# Recognition of Drosophila maleylacetoacetate isomerase by a helical minibinder

The target was probable maleylacetoacetate isomerase 2 from *Drosophila melanogaster*. The site comprised several loops and neighboring helices, with a mixture of nonpolar and charged side chains.

Target sequence: MSTNLCPNASSSDIQPILYSYWRSSCSWRVRIAMNLKEIPYDIKPISLIKSGGEQHCNEYREVNPMEQVPALQIDGHTLIESVAIMHYLEETRPQRPLLPQDVHKRAKVREIVEIICSGIQPLQNLIVLIHVGEEKKKEWAQHWITRGFRAVEKALSTSAGKYCVGDEISMADCCLVPQVFNARRFHVDLRPYPIILRIDRELESNPAFRAAHPSNQPDCPPELPNK

The starting binder, 73 residues long: MKTFKEIMREFAESVLKSGLNDKSIKKFFKKAKKELKENGSSKEELKALQVVYNYLDFEGDMFILKEVLNEYK

Predicted complex (target, then binder):
């Protein structure tokens, strides 16, 4: 007889908001993780080129003092740094885990994550390439990606099953796929890394990974004309 | 006198037409920057050109041309 007419939609103003740029590999990691965990979220696009980079505006600096994407507003908090965000999601939404329960497998996942997220991507970041300069930028990026992928490939030779660590998708897979895209952007020869390539191809058709792909983001522009 | 949008589009189109070689990218960047300065463009407009150049030149990423053409159509 009595009904509550107050819709939950007004109380859902706290639905997670991911500040994301479609081509950002770090934003991509978080999109994959949230999709795999089936966490609904809104994308708030931050253009890294519009107006000289929207991440530098006063409003966004209050969201992320690093002036970078991603940032995640979730559970009344603002979180920054893609790996920290993914661990928060793992600790608060454990139902669809991205870390295996076996502690040795968990360590292998974390090793691969850290090789990529501490040992590869930061060294090929635009800020670093500008500092290195035009003459050295290509060799620099290729060097650090190649060095890191050699280590990842060796780790995968013992850890990999269907995915980076065994047969369950993990946080390592969330980091690997965006890093393979970066490697192709910098024209790294990937033929020495057959396990990396197999896993990247295996994940290509996964719905969570497809939905997170840069080409499927709301801020992805239309196709360029062919030359 | 060209508008900011026209200068940004012409930059992206010129690079696309000539290919992604460093010499041509830098040549067209210098031309666009000069035109913006002559038009009295704001600090934000000059920074927008600089950011596009940095992504294009340092990352060699032709997807940036796609974004510029969409943004400044």
């Amino acid at each position: 007889m009595s009904t509550n007419l107050c819709p939950n939609a007004s109380s859902s103003d706290i639905q997670p908001i991911l500040y994301s740029y479609w081509r950002s590999s770090c934003s991509w990691r978080v999109r994959i993780a949230m999709n795999l965990k089936e966490i609904p979220y809104d994308i708030k696009p931050i253009s890294l080129i519009k107006s000289g980079g929207e991440q530098h505006c006063n409003e966004y600096r209050e969201v992320n003092p690093m002036e970078q994407v991603p940032a995640l507003q979730i559970d009344g908090h603002t979180l920054i740094e893609s790996v920290a965000i993914m661990h928060y999601l793992e600790e608060t939404r454990p139902q669809r885990p991205l870390l295996p329960q076996d502690v040795h497998k968990r360590a292998k996942v974390r090793e691969i994550v850290e090789i990529i997220c501490s040992g590869i991507q930061p060294l090929q970041n635009l800020i670093v390439l500008i500092h290195v300069g035009e003459e050295k930028k290509k060799e620099w990026a290729q060097h650090w990606i190649t060095r890191g992928f050699r280590a990842v490939e060796k780790a995968l030779s013992t850890s990999a099953g269907k995915y980076c660590v065994g047969d369950e998708i993990s946080m390592a897979d969330c980091c690997l796929v965006p890093q393979v895209f970066n490697a192709r952007r910098f024209h790294v020869d990937l033929r020495p890394y057959p396990i990396i390539l197999r896993i990247d191809r295996e994940l290509e058709s996964n719905p969570a990974f497809r939905a997170a792909h840069p080409s499927n983001q709301p801020d992805c522009p239309p196709e360029l004309p062919n030359k | 006198m060209k508008t900011f949008k026209e200068i940004m589009r012409e930059f992206a189109e010129s690079v696309l037409k000539s290919g992604l070689n460093d010499k041509s990218i830098k040549k067209f960047f210098k031309k666009a920057k000069k035109e913006l300065k002559e038009n009295g463009s704001s600090k934000e407009e000059l920074k927008a050109l600089q950011v596009v150049y940095n992504y294009l030149d340092f990352e060699g990423d032709m997807f940036i041309l796609k974004e510029v053409l969409n943004e400044y159509k």

Each candidate carried substitutions in the best binder so far, called the baseline. All structures and binding effects were predicted, not measured, and may be mistaken.

## The third helix and the side of the fourth

Versus the baseline, the Ala48Met candidate was predicted to bind about equally well. Alanine, in the binder's third helix, had rested against target Ser51, while the longer methionine could not be placed with confidence. The starting design was retained.

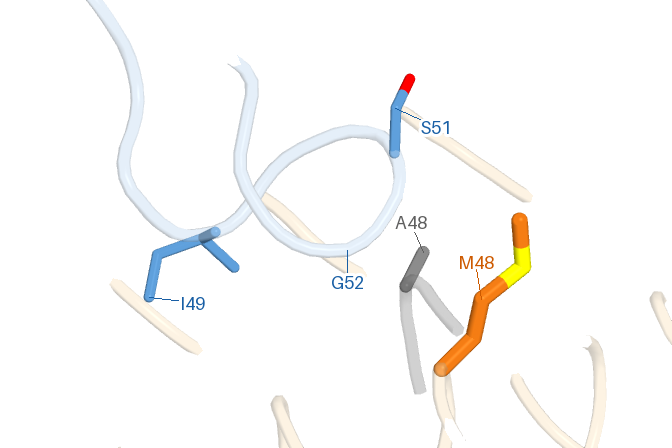
Ala48Met beside target Ile49, Ser51 and Gly52, with the old side chain gray, the new one orange and target residues blue. Dashes in these pictures mark polar contacts in a single prediction; the text goes by what most predictions agree on, which may be fewer bonds.

Under Asp57Met, computed affinity rose sharply. Aspartate, also in the third helix, had formed a salt bridge with target Lys137 but lay close to the like-charged target Glu134. Methionine preserved the packing on Glu134 and a backbone hydrogen bond to Lys137, which found a new salt bridge partner in binder Asp22. Relief of charge repulsion probably outweighed some lost packing on target Ile49 and Ser51. This candidate became the baseline.

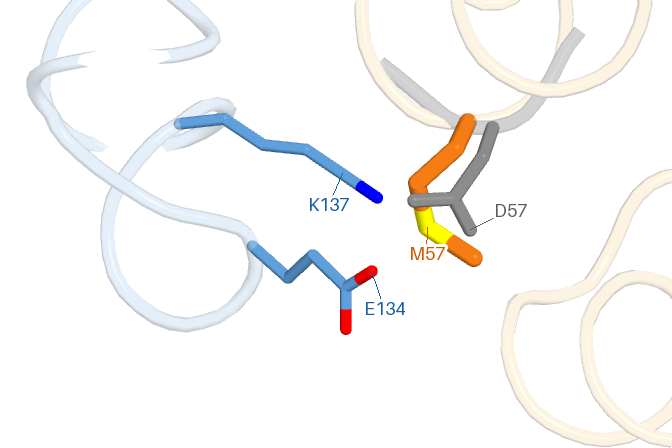
Asp57Met beside target Glu134 and Lys137.

When Val68Trp was modeled, the complex was destabilized. Both side chains only grazed target Ile49 from the fourth helix, so the large ring added little contact. Nearby packing shifted, with binder Ile64 exchanging target Ile49 for Arg23, which suggested that the bulk disturbed its neighbors. Valine stayed.

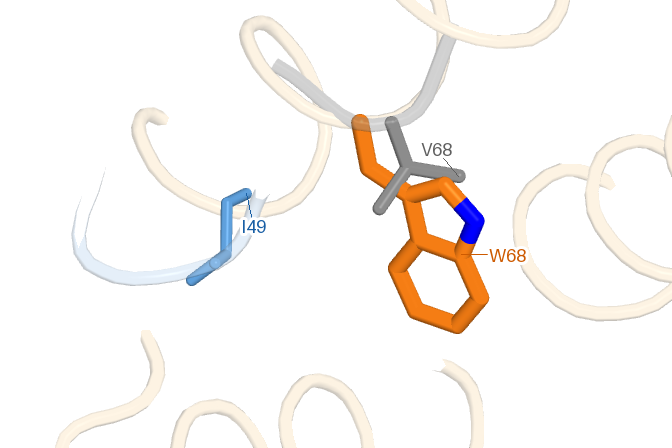
Val68Trp beside target Ile49.

For Asn54Val, the prediction was essentially unchanged binding. Valine kept this third-helix position against target Leu126 and Ile130 and also reached Leu129. The better nonpolar match may have been offset by losses elsewhere, including the salt bridge from binder Lys26 to target Glu134. The substitution was not kept.

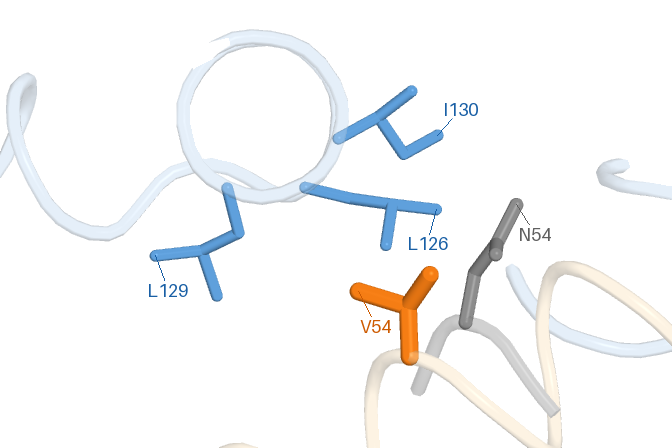
Asn54Val beside target Leu126, Leu129 and Ile130.

## The target's proline-rich tail and the binder's aromatic residues

What Lys66Arg did, in the model, was strengthen binding. Lysine, in the fourth helix, had packed against target Pro221 and Leu224 and paired with Glu223. Arginine gave up that salt bridge but lay along the same residues and hydrogen-bonded to the target backbone at Pro221 and Pro222. Its guanidinium group plausibly suited the loop's exposed carbonyls, and it was carried forward.

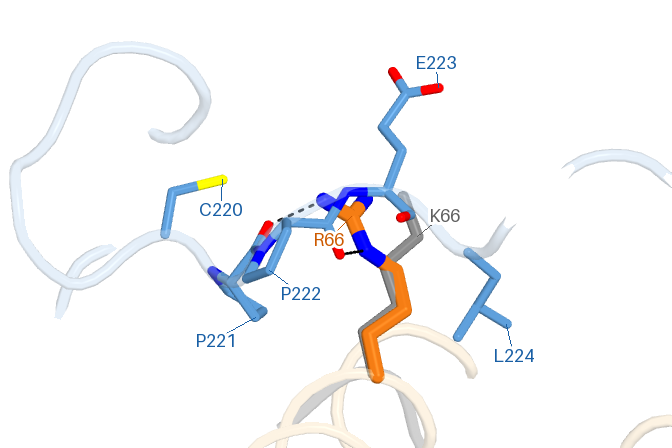
Lys66Arg beside target Pro221, Pro222, Glu223 and Leu224.

Against this new baseline, Phe58Tyr was expected to give an equally good binder. Either ring reached from the third helix to target Leu129, Ile130, Gly133, Glu134 and Lys137. The added hydroxyl found no hydrogen-bonding partner on the target, and phenylalanine remained.

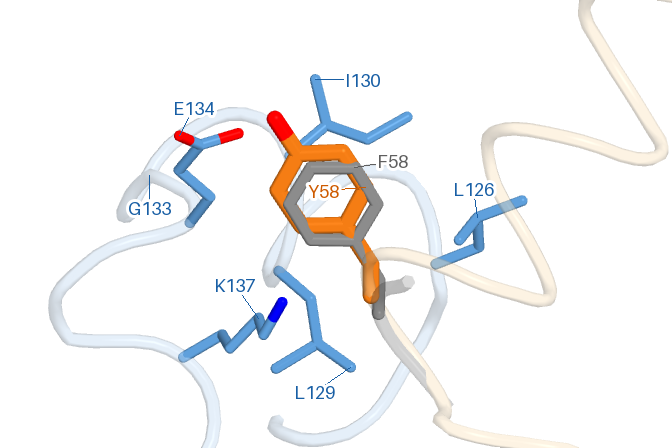
Phe58Tyr beside target Leu129, Ile130, Gly133, Glu134 and Lys137.

Under Phe58Ala together with Arg66Tyr, predicted affinity fell. Alanine retained only target Leu129 from the broad patch the ring had covered. Tyrosine still packed along the tail, but hydrogen-bonded to the target backbone at Leu224 instead of Pro221 and Pro222. Either change could have caused the decline, and neither was adopted.

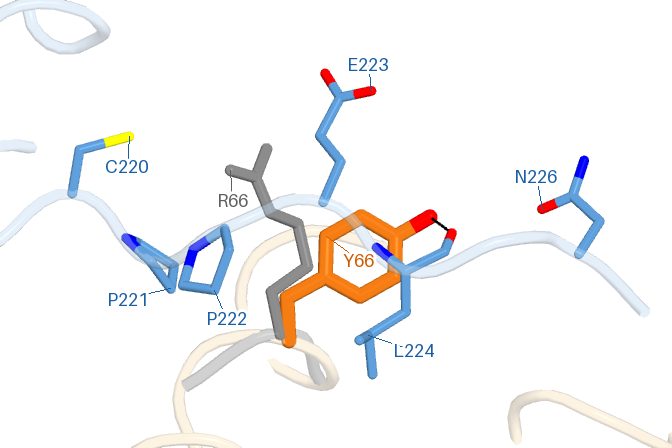
Arg66Tyr beside target Pro221, Pro222, Glu223 and Leu224.

When Phe63Glu was modeled, the complex was slightly stabilized. Glutamate packed from the fourth helix against target Trp22 and Arg23, as phenylalanine had, so the contacts alone did not explain the gain. A negative charge near the arginine may have helped. The substitution joined the baseline.

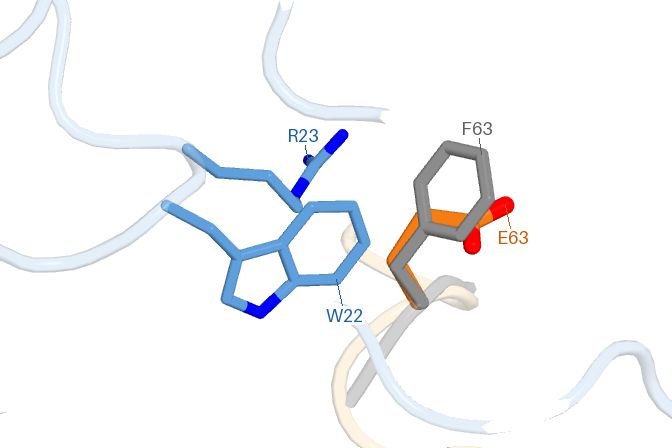
Phe63Glu beside target Trp22 and Arg23.

The prediction for Tyr55Phe was no appreciable effect on binding. Without its hydroxyl, this third-helix ring kept target Leu48 and Leu126 and added Ile49. Binder Glu63 gained a salt bridge to target Arg23, while binder Lys26 and Lys47 lost packing contacts. These shifts apparently balanced, and the baseline stood.

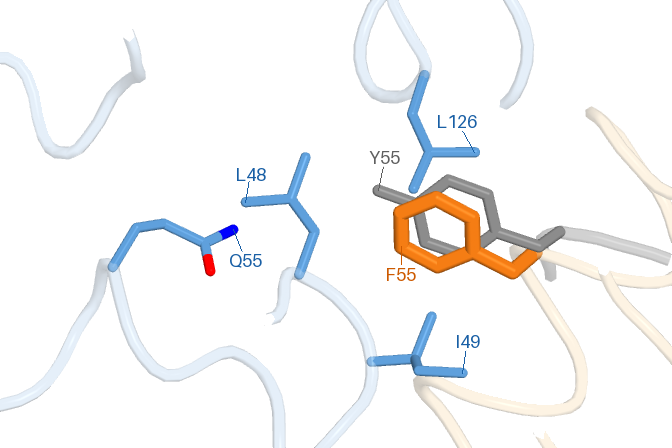
Tyr55Phe beside target Leu48, Ile49 and Leu126.

## Polar side chains around the interface

What Asn54Glu and Glu71Gln did together was leave computed binding about where it had been. Glutamate at 54 touched target Leu126 and Ile130, just as asparagine had. Glutamine, near the end of the fourth helix, stayed against target Lys50 but lost Ile49. Neither formed a new polar bond to the target, and the pair was set aside.

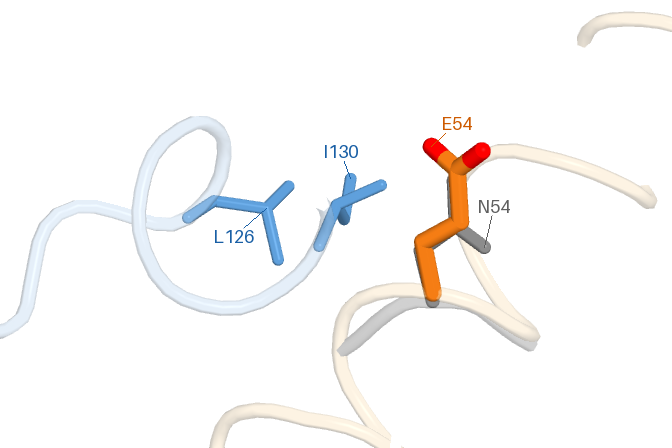
Asn54Glu beside target Leu126 and Ile130.

Compared with the baseline, the candidate bearing Lys17Phe and Asp61Tyr was predicted to be the weaker binder. In the first helix, lysine had only brushed target Lys227, and phenylalanine made no consistent contact. In the loop before the fourth helix, tyrosine replaced a salt bridge to target Arg23 with packing on Arg23 and Arg185 and a hydrogen bond to the latter. Removing an acid beside these arginines may have been costly, although the substitutions were not tested separately. Both were dropped.

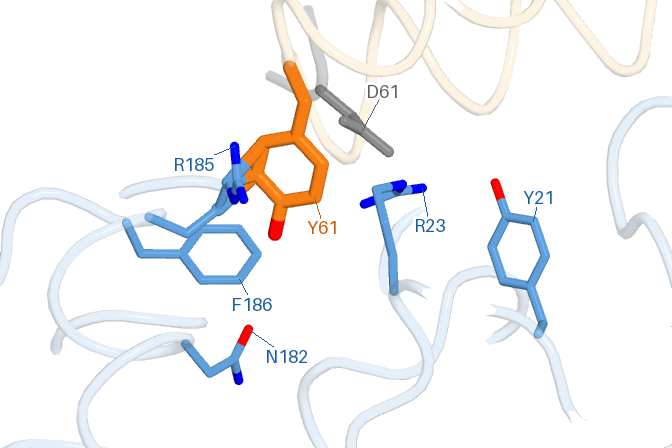
Asp61Tyr beside target Arg23 and Arg185.

Under Asn70Leu, modeled affinity went down. Asparagine, late in the fourth helix, had touched target Pro221 and Pro222, whereas leucine kept only Pro221. Binder Arg66 also lost its packing on target Glu223 and Leu224, suggesting a poorer fit along the tail. Asparagine was retained.

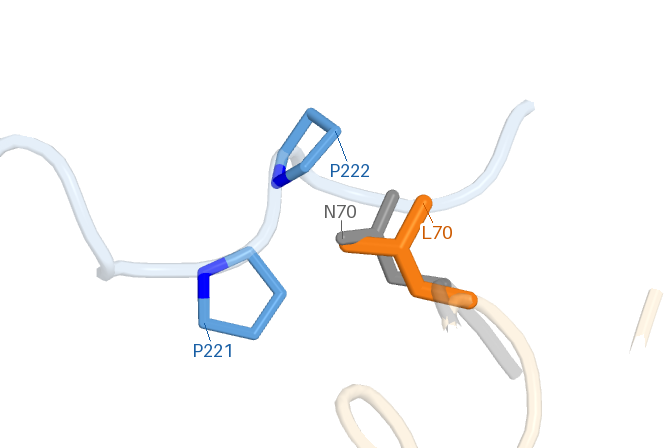
Asn70Leu beside target Pro221 and Pro222.

## The packing faces of the third and fourth helices

When Ala48Ile and Tyr55Phe were modeled together, the complex became slightly more stable. Where alanine had only skimmed target Ile49 and Gly52, isoleucine packed against Ser51. Phenylalanine again added target Ile49, and binder Glu63 again paired with target Arg23. Because Tyr55Phe alone had been neutral on the same baseline, the gain probably required isoleucine, by itself or in concert with the ring. Both were carried forward.

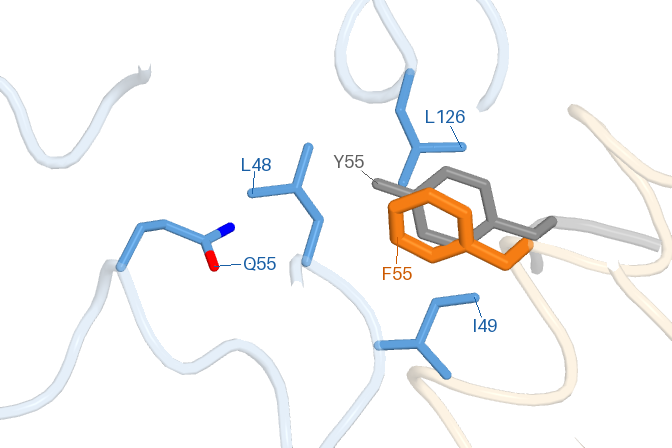
Tyr55Phe among target Leu48, Ile49, Gln55 and Leu126.

For Glu67Met, the predicted result was much the same binding. Glutamate had hydrogen-bonded from the fourth helix to target Tyr21 and Trp22. Methionine lost those bonds but packed against both residues and kept target Ile49 and Pro221, so nonpolar contact may have compensated. The baseline was unchanged.

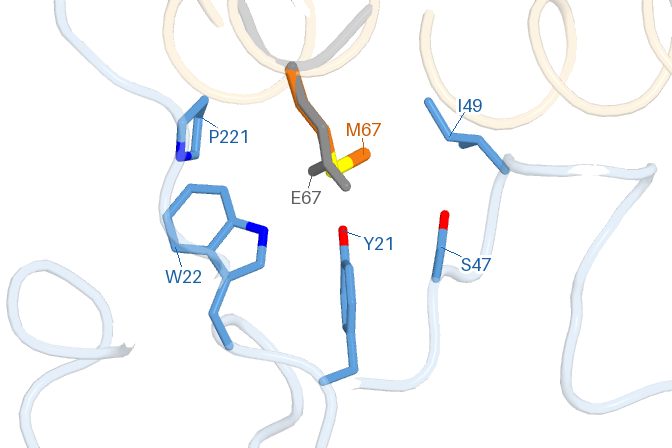
Glu67Met beside target Tyr21, Trp22, Ile49 and Pro221.

What the reversion Arg66Lys did was leave predicted binding essentially intact. Lysine kept a salt bridge to target Glu223 and packing on Leu224 but lost the backbone hydrogen bonds, while binder Glu71 gained a salt bridge to target Lys50. Arginine stayed, although its earlier advantage appeared to depend on the surrounding sequence.

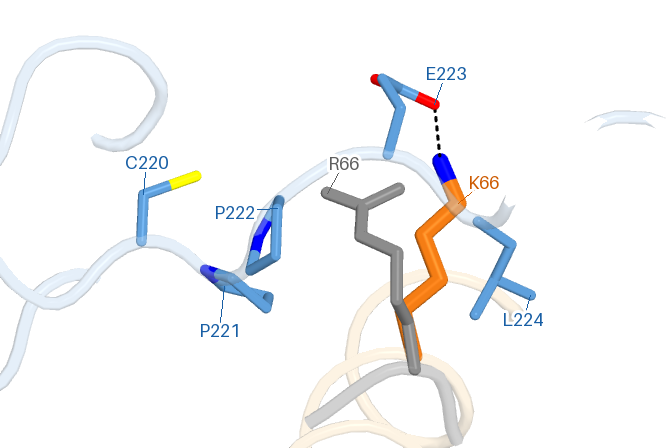
Arg66Lys beside target Pro221, Pro222, Glu223 and Leu224.

Versus the baseline, the candidate combining Phe55His and Phe58Leu was expected to bind about as well. Histidine held target Leu48 and Leu126 but lost Ile49. Leucine covered the old ring's patch except for target Gly133, suggesting that a sizable aliphatic group could do similar work there. The pair was not adopted.

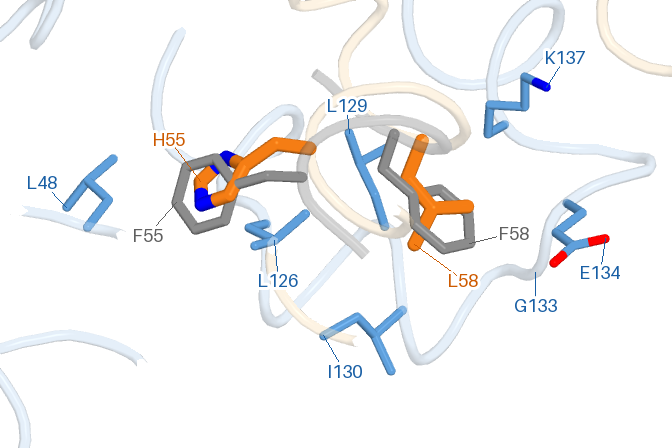
Phe55His and Phe58Leu beside target Leu48, Leu126, Leu129, Ile130 and Glu134.

## The interface as a whole

The best design carried Ala48Ile, Tyr55Phe, Asp57Met, Phe63Glu and Lys66Arg, and was predicted to bind far better than the starting one.

Final sequence: MKTFKEIMREFAESVLKSGLNDKSIKKFFKKAKKELKENGSSKEELKILQVVYNFLMFEGDMEILREVLNEYK

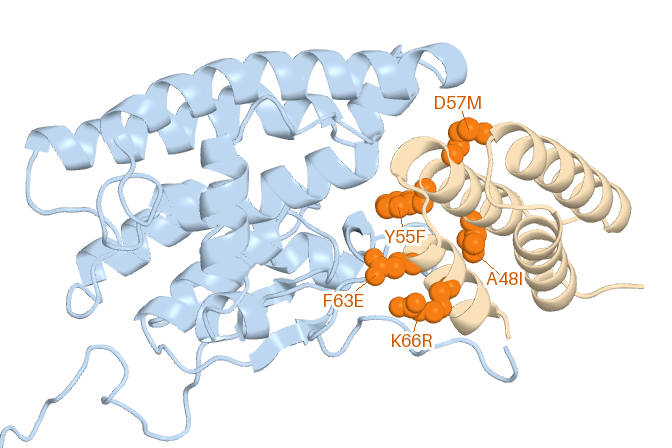
The final complex, with the target pale blue, the binder pale orange and side chains that differ from the start as orange spheres.

Above all, the predictions favored an uncharged packing residue, methionine, over aspartate at binder position 57, beside target Glu134. Substantial side chains at binder positions 55 and 58 covered the target's nonpolar surface around Leu48, Leu126 and Ile130, with some latitude in their identity. Isoleucine at 48, paired with phenylalanine at 55, added a little.

Toward target Arg23 and Arg185, the favored design presented acids at positions 59, 61 and 63. It held the target's tail with asparagine at 70 and a long basic residue at 66, where arginine matched or bettered lysine. Position 67 accepted glutamate or methionine against target Tyr21 and Trp22.

The predictions disfavored tryptophan at 68 and leucine at 70. They also disfavored alanine at 58 combined with tyrosine at 66, and phenylalanine at 17 combined with tyrosine at 61.